Side-chain swaps in a nanobody against ClpS

A tryptophan on a helix of the target stood out at this site, its broad indole ring meeting several side chains of the starting nanobody. The target was ClpS, the adaptor protein of the ATP-dependent Clp protease, from Leptospiraceae.

Target sequence: MTGAGVSQPSILEETEVRPRRNDGPWKVVLWDDDFHTYEYVIEMLMDVCQMPWEKAFQHAVEVDTKKKTIVFSGELEHAEFVHERILNYGPDPRMSSSKGSMTATLEQ

Starting nanobody: EVQLLESGGGEVQPGGSLRLSCAASGFTFSINMMSWYRQAPGKQREWVSVITSGGRAYYAESVKGRFTISRDNAKNTLYLQMSSLRAEDTAVYYCTSLDPSVSIGSDTDYYWGQGTLVTVKP

This is the structural model for those sequences.
């Protein structure tokens, strides 16, 4: 008797893998690397996320110590904008080994 | 050989004041960012304050208006003036040093002192 109660539309909706765009806050995750300085991360986060210096510093420390940090959480369109800005911010001019932007992912 | 030696901790009543010092050696003090962190028993270490090489100071929200960070580059010494102390300020306080030109990778060269205990009696 138990299987009939959950058989139809709600199961199909769940198994069809809903688009991520509407399922809650979207996170932009910044990942550590060896090619960007603390100064770069602070400047980039202040510019891209418009956060105060001390919050950008705390994120720089967090990504260094815990390998990643969530730098934005909110609606998809804003998260996509932040994500794109990070990926296009460019190399750290302070490091000759820096060849491009930091890695960021868009996650739910 | 980087050394950071904190001092000035002790026992104090609520509302009281303490001044912490951190004597630094083994690096170019004037170009580093200097910070205070603290760790209460059973809790994770938390950031308290940072002062940049240019002397700009920033604070955790929980200590704004009560704590003042300063540095004396001629003496290679970092300070934390604590006032209006509360029981929740009880912790071991650590001095840290960070060269902001190093990468944020897992091998970041930042340095920690041994800590100085601050106890605010209830």
């Amino acid at each position: 008797m138990t299987g009939a109660g959950v058989s139809q539309p709600s199961i199909l909706e769940e198994t069809e893998v809903r688009p991520r765009r509407n399922d809650g806050p979207w996170k932009v995750v910044l990942w550590d690397d060896d090619f960007h300085t603390y100064e770069y991360v602070i400047e980039m986060l202040m510019d891209v996320c418009q956060m105060p210096w001390e919050k950008a510093f705390q994120h720089a420390v967090e990504v260094d110590t815990k390998k990643k940090t969530i730098v934005f959480s909110g609606e998809l369109e804003h998260a996509e904008f932040v994500h794109e800005r990070i990926l296009n911010y460019g190399p750290d001019p302070r490091m000759s080994s820096s060849k491009g932007s930091m890695t960021a992912t868009l996650e739910q | 050989e980087v050394q950071l030696l904190e001092s000035g901790g002790g026992e104090v009543q609520p509302g009281g004041s303490l001044r912490l010092s951190c004597a630094a050696s083994g690096f170019t003090f004037s170009i580093n960012m200097m910070s205070w962190y603290r760790q209460a028993p059973g809790k994770q270490r938390e950031w308290v304050s940072v002062i940049t090489s240019g002397g700009r100071a920033y604070y955790a929200e929980s200590v704004k208006g009560r704590f003042t960070i300063s540095r004396d580059n001629a003496k290679n010494t970092l300070y934390l003036q604590m006032s209006s102390l509360r029981a929740e300020d009880t912790a071991v306080y650590y001095c840290t040093s960070l060269d902001p030109s190093v990468s944020i990778g897992s091998d970041t060269d930042y340095y920690w002192g041994q800590g100085t205990l601050v106890t605010v009696k209830p």

All structures and binding effects described here came from computation, with nothing measured. Residues are numbered sequentially along each chain, without an antibody numbering scheme.

At the start, the binder's CDR1, CDR2 and a framework tryptophan covered the helical patch around target Trp53 and Phe57. CDR3 formed backbone hydrogen bonds with target Asp33, His36, Tyr38 and Glu39. Each candidate carried one swap and was compared with the parent, meaning the best design up to that point.

Tyrosine in place of Thr108 in CDR3 left predicted affinity about the same. The threonine had only grazed target Tyr38 and Asp64, and the tyrosine found no lasting partner, so the larger ring apparently had little to offer. The swap was not kept.

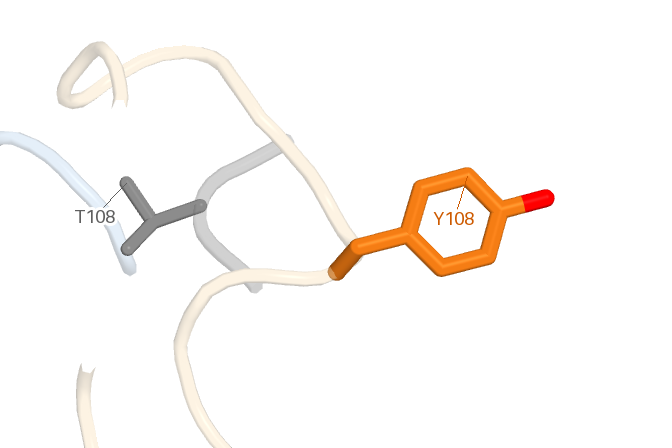
Tyrosine in place of binder Thr108, with the old side chain gray and the new one orange; target residues, otherwise blue, are too distant to be drawn. Dashes in these pictures mark polar contacts in a single prediction; some don't hold up in repeat predictions, and the text doesn't count them.

Valine in place of Ser103 in CDR3 made a poorer predicted binder. The serine had rested against target Asp34 and Met95, whereas the variant could not be placed reliably on the target. A small polar residue may suit the neighbouring aspartate better than a branched hydrophobic one.

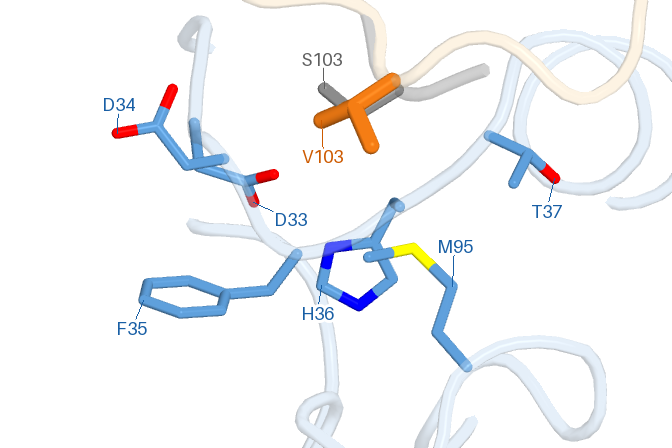
Valine in place of binder Ser103, with target Asp33 through Thr37 and Met95.

With arginine in place of Ser35 in CDR1, the modelled interaction got much weaker. The serine had made glancing contact with target Phe57, and the arginine variant had no dependable binding orientation. A long, charged side chain probably could not be accommodated beside this aromatic patch.

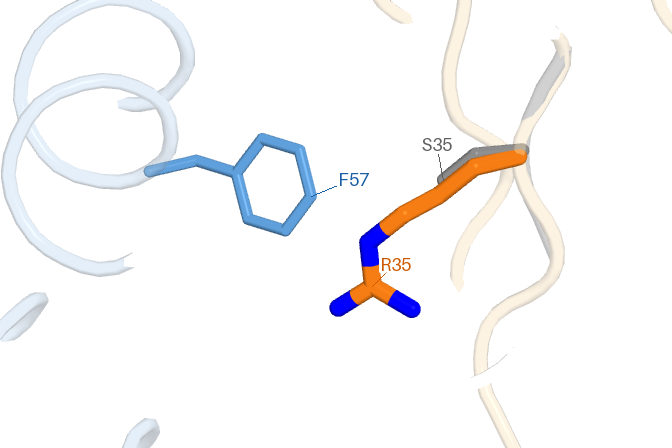
Arginine in place of binder Ser35, overlaid on the parent's pose beside target Phe57.

Asparagine in place of Asp107 in CDR3 gave a far better predicted binder, which became the parent. The aspartate had held no steady contact, but the asparagine formed a backbone hydrogen bond to target Asp64, and binder Thr108 gained one too. The two side chains are nearly the same size, so the likely cause was charge: removing a carboxylate would relieve repulsion and let the loop settle against the acidic Asp64.

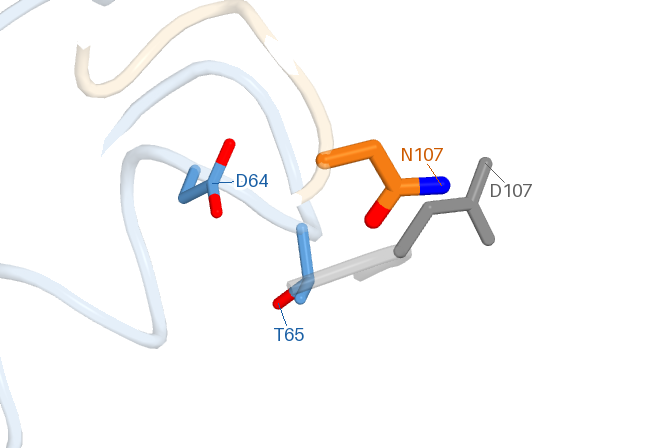
Asparagine in place of binder Asp107, with target Asp64 and Thr65.

Phenylalanine in place of Leu98 in CDR3 made no appreciable difference to predicted affinity, and leucine stayed. Both residues lay against target Tyr38 and Phe57. Binder Met33 traded target Phe57 for Ile42, binder Pro100 gained packing against target Glu39, and binder Thr108 lost its bond to target Asp64. These gains and losses may have cancelled out.

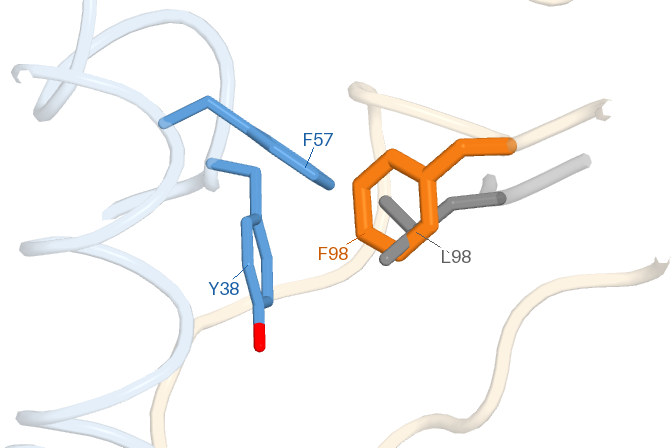
Phenylalanine in place of binder Leu98, with target Tyr38 and Phe57.

Predicted affinity was much lower with leucine in place of Pro100 in CDR3. Leucine kept the backbone hydrogen bonds to target Tyr38 and Glu39 and even added packing against both. Binder Thr108 lost its bond to target Asp64, but that had happened without penalty in the previous candidate, so the contacts explained little. Proline restricts the backbone, and its ring may have held the loop in a shape suited to the site.

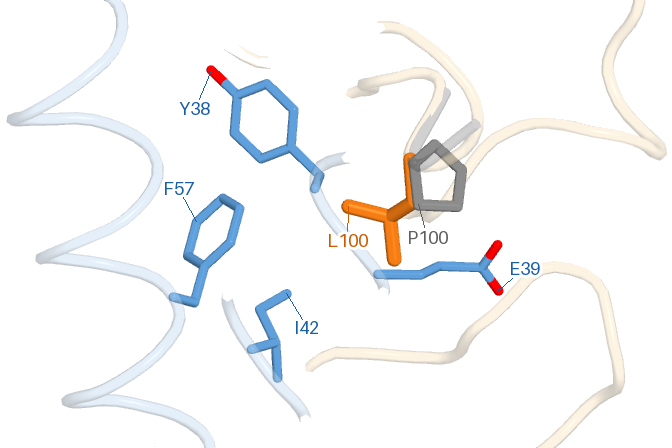
Leucine in place of binder Pro100, with target Tyr38, Glu39, Ile42 and Phe57.

The candidate with isoleucine in place of Tyr58 in CDR2 was expected to be a much weaker binder. In the parent, tyrosine lay against target Met46 and Trp53. Isoleucine touched Trp53 and Glu54 instead, and the bond from binder Thr108 to target Asp64 was lost. A short, branched side chain was probably a poor substitute for the reach and flat face of the ring.

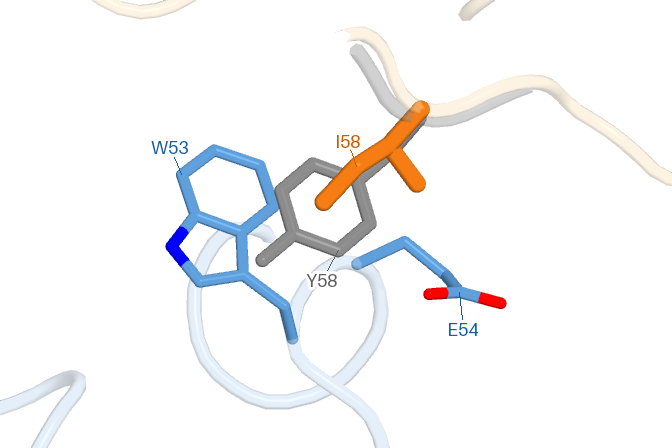
Isoleucine in place of binder Tyr58, with target Trp53 and Glu54.

Arginine in place of Tyr110 in CDR3 weakened the modelled interaction. The tyrosine had leaned on target Phe57, while arginine only brushed target Val61 and Thr65. Contacts also shifted across the helical patch, where binder Val50 and Thr52 gained packing, binder Trp47 changed partners and binder Tyr58 lost target Met46. Giving up the Phe57 contact was a plausible cause, though the wider shift may have contributed.

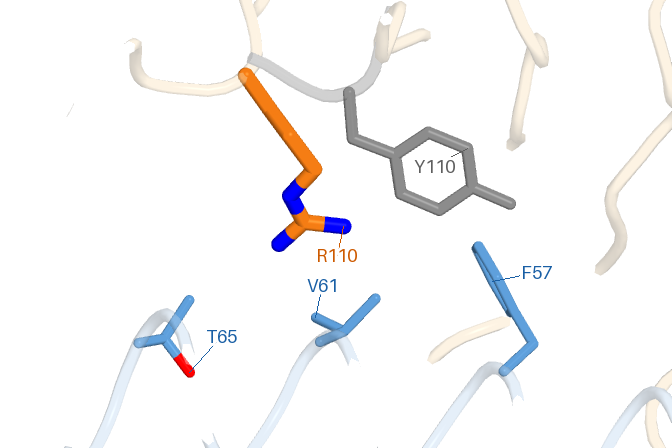
Arginine in place of binder Tyr110, with target Phe57, Val61 and Thr65.

Leucine in place of Tyr58 in CDR2 produced a far poorer predicted binder. No trustworthy complex emerged, so nothing could be compared with the tyrosine's contacts to target Met46 and Trp53. Together with the isoleucine result, this suggested that hydrophobicity alone was not enough here, although neither swap separated the role of the ring from that of its hydroxyl.

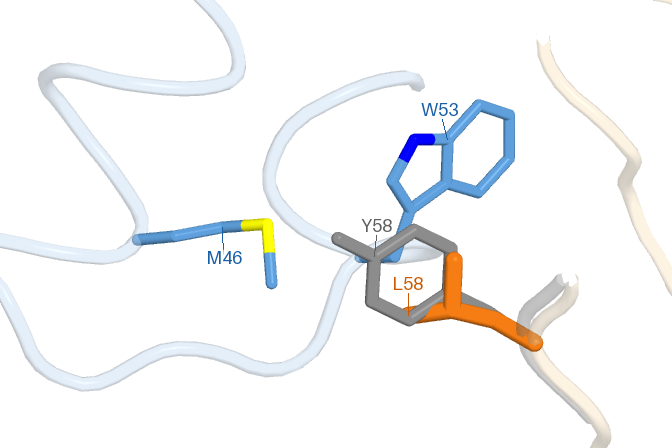
Leucine in place of binder Tyr58, overlaid on the parent's pose with target Met46 and Trp53.

Glycine in place of Ser35 in CDR1 left the modelled interaction essentially unchanged and was not adopted. Neither residue held a consistent contact with the target. The serine hydroxyl thus seemed dispensable, and the earlier trouble with arginine more likely came from added bulk or charge.

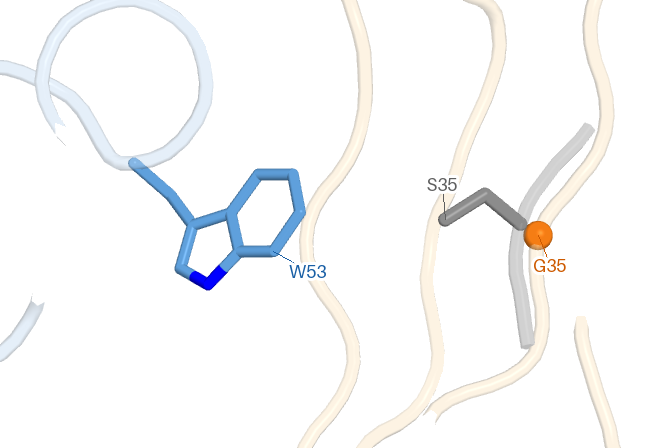
Glycine in place of binder Ser35, with target Trp53.

Methionine in place of Val50 in CDR2 lowered predicted affinity sharply. Valine had sat against target Trp53, and with methionine the binder's placement became uncertain. Both are hydrophobic, which suggested that the space beside the indole suited a compact side chain and could not take a longer one.

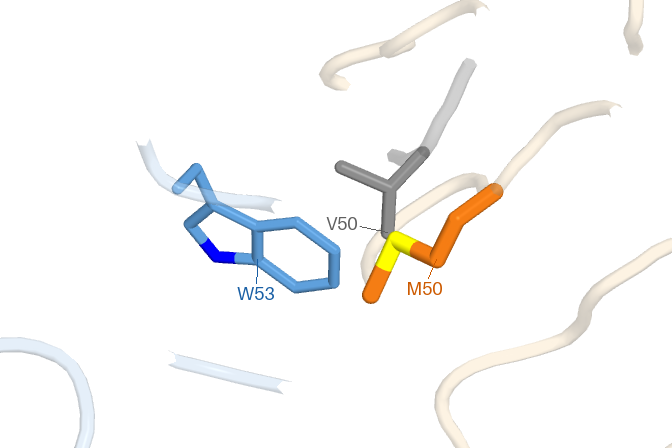
Methionine in place of binder Val50, with target Trp53.

With leucine in place of Thr52 in CDR2, the modelled interaction got stronger, and this candidate became the parent. Threonine had made no stable contact in the preceding parent, whereas leucine reached target Trp53. The gain probably came from covering more of the indole with nonpolar surface, from a position that had room for a larger residue.

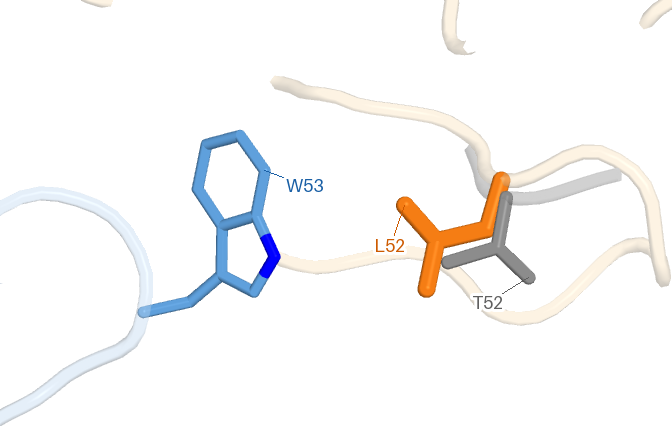
Leucine in place of binder Thr52, with target Trp53.

Valine in place of Ile104 in CDR3 raised predicted affinity and was carried forward alongside Asn107 and Leu52. Valine kept the backbone hydrogen bond to target His36 and the packing against Tyr38, Val41 and Val63, while shedding the isoleucine's contacts with target Asp32, Asp33, Ala60 and Asp64. Being one carbon smaller, it may have fitted the hydrophobic part of this pocket without pressing on the surrounding aspartates.

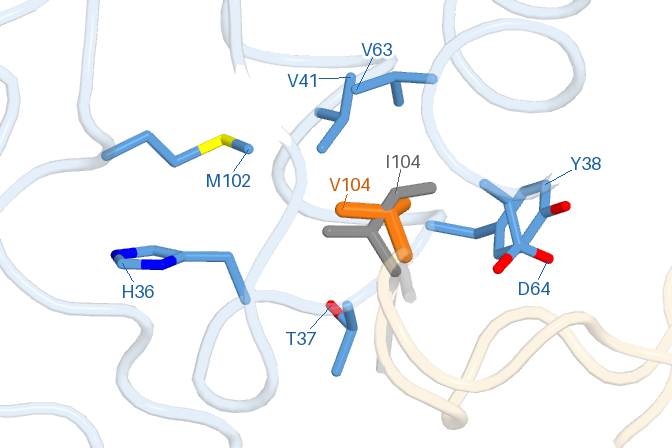
Valine in place of binder Ile104, with target residues including His36, Tyr38, Val41 and Val63.

Glutamine in place of Tyr110 in CDR3 gave a comparable predicted binder, and the parent was retained. Glutamine still lay against target Phe57, although binder Thr108 lost its packing with target Tyr38. Set beside the arginine result, this implied that an aromatic ring was optional here, provided the side chain stayed in touch with Phe57.

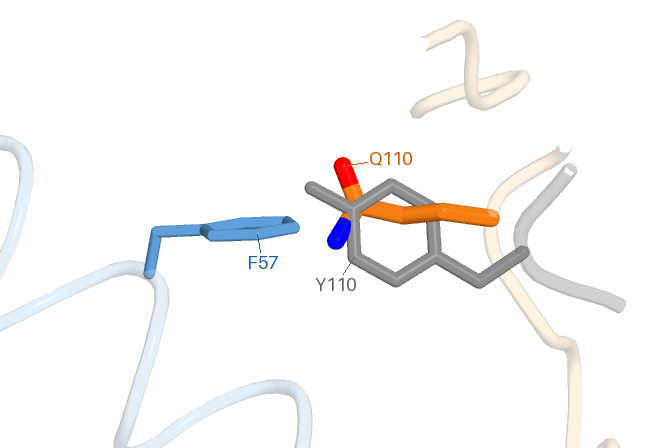
Glutamine in place of binder Tyr110, with target Phe57.

Predicted affinity hardly moved with leucine in place of Val102 in CDR3, so valine stayed. Leucine preserved the backbone hydrogen bond to target Tyr38 but lost the packing against it. The main chain seemed to matter more here than the exact side chain.

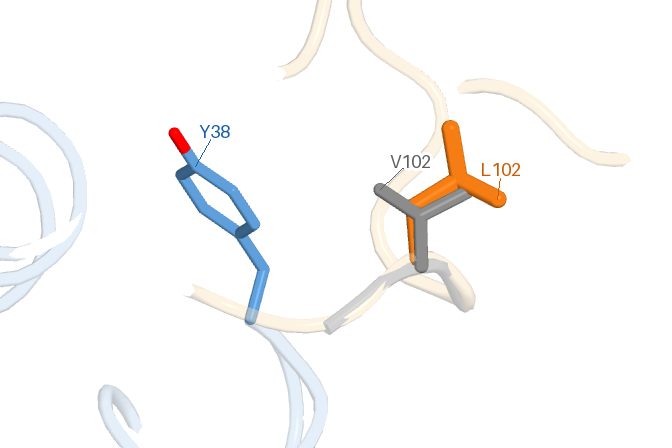
Leucine in place of binder Val102, with target Tyr38.

Leucine in place of Val104 in CDR3 was expected to make a much weaker binder. It kept the bond to target His36 and the contacts with Tyr38 and Val41, but touched Asp64 instead of Val63. Binder Gly105 exchanged its backbone bond with target Asp33 for one to Asp64, binder Ser106 lost its bond to Asp64, and binder Val102 lost its packing with target Tyr38. Leucine branches farther from the backbone than valine or isoleucine, and that shape probably displaced the neighbouring stretch of loop.

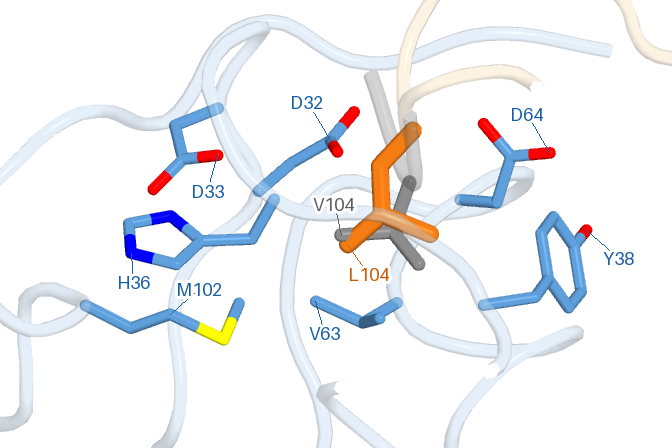
Leucine in place of binder Val104, with target residues including Asp33, His36, Tyr38, Val63 and Asp64.

Phenylalanine in place of Met33 in CDR1 left predicted affinity level with the parent's and was not kept. The ring retained methionine's contacts with target Trp53 and Phe57 and added Ile42, while binder Trp47 lost touch with target Trp53. One contact may simply have been traded for another.

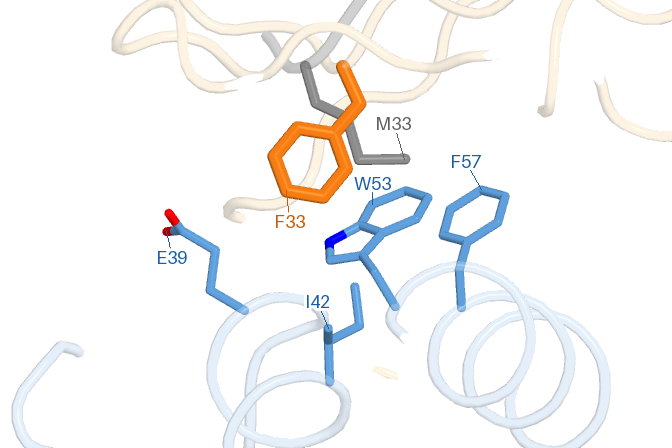
Phenylalanine in place of binder Met33, with target Glu39, Ile42, Trp53 and Phe57.

The best design overall carried leucine in place of Thr52, valine in place of Ile104 and asparagine in place of Asp107. It was a far better predicted binder than the starting nanobody, and its interface was modelled with confidence.

Final nanobody: EVQLLESGGGEVQPGGSLRLSCAASGFTFSINMMSWYRQAPGKQREWVSVILSGGRAYYAESVKGRFTISRDNAKNTLYLQMSSLRAEDTAVYYCTSLDPSVSVGSNTDYYWGQGTLVTVKP

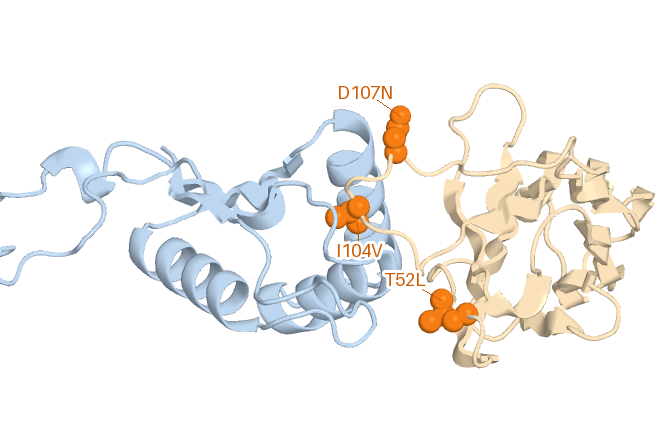
The whole final complex, with the target pale blue, the binder pale orange and the side chains that differ from the start shown as orange spheres.

The predictions favored a binder whose CDR3 backbone bonded to target Asp33, His36, Tyr38, Glu39 and Asp64. Within that loop they preferred proline at position 100, serine over valine at 103, and a small beta-branched residue at 104, where valine surpassed isoleucine. The largest predicted gain came from neutral asparagine at 107, near target Asp64. Around target Trp53, they favored compact valine at binder position 50, leucine at 52 and tyrosine at 58. Near target Phe57 there was more freedom, with binder positions 33 and 98 accepting phenylalanine and 110 accepting glutamine.

The choices to avoid in the binder, according to these predictions, were a negative charge at 107, arginine at 35 or 110, methionine at 50, branched aliphatic residues at 58, and leucine at 100 or 104. Extra hydrophobic bulk improved predicted affinity only at position 52, where it added a contact with the target's Trp53.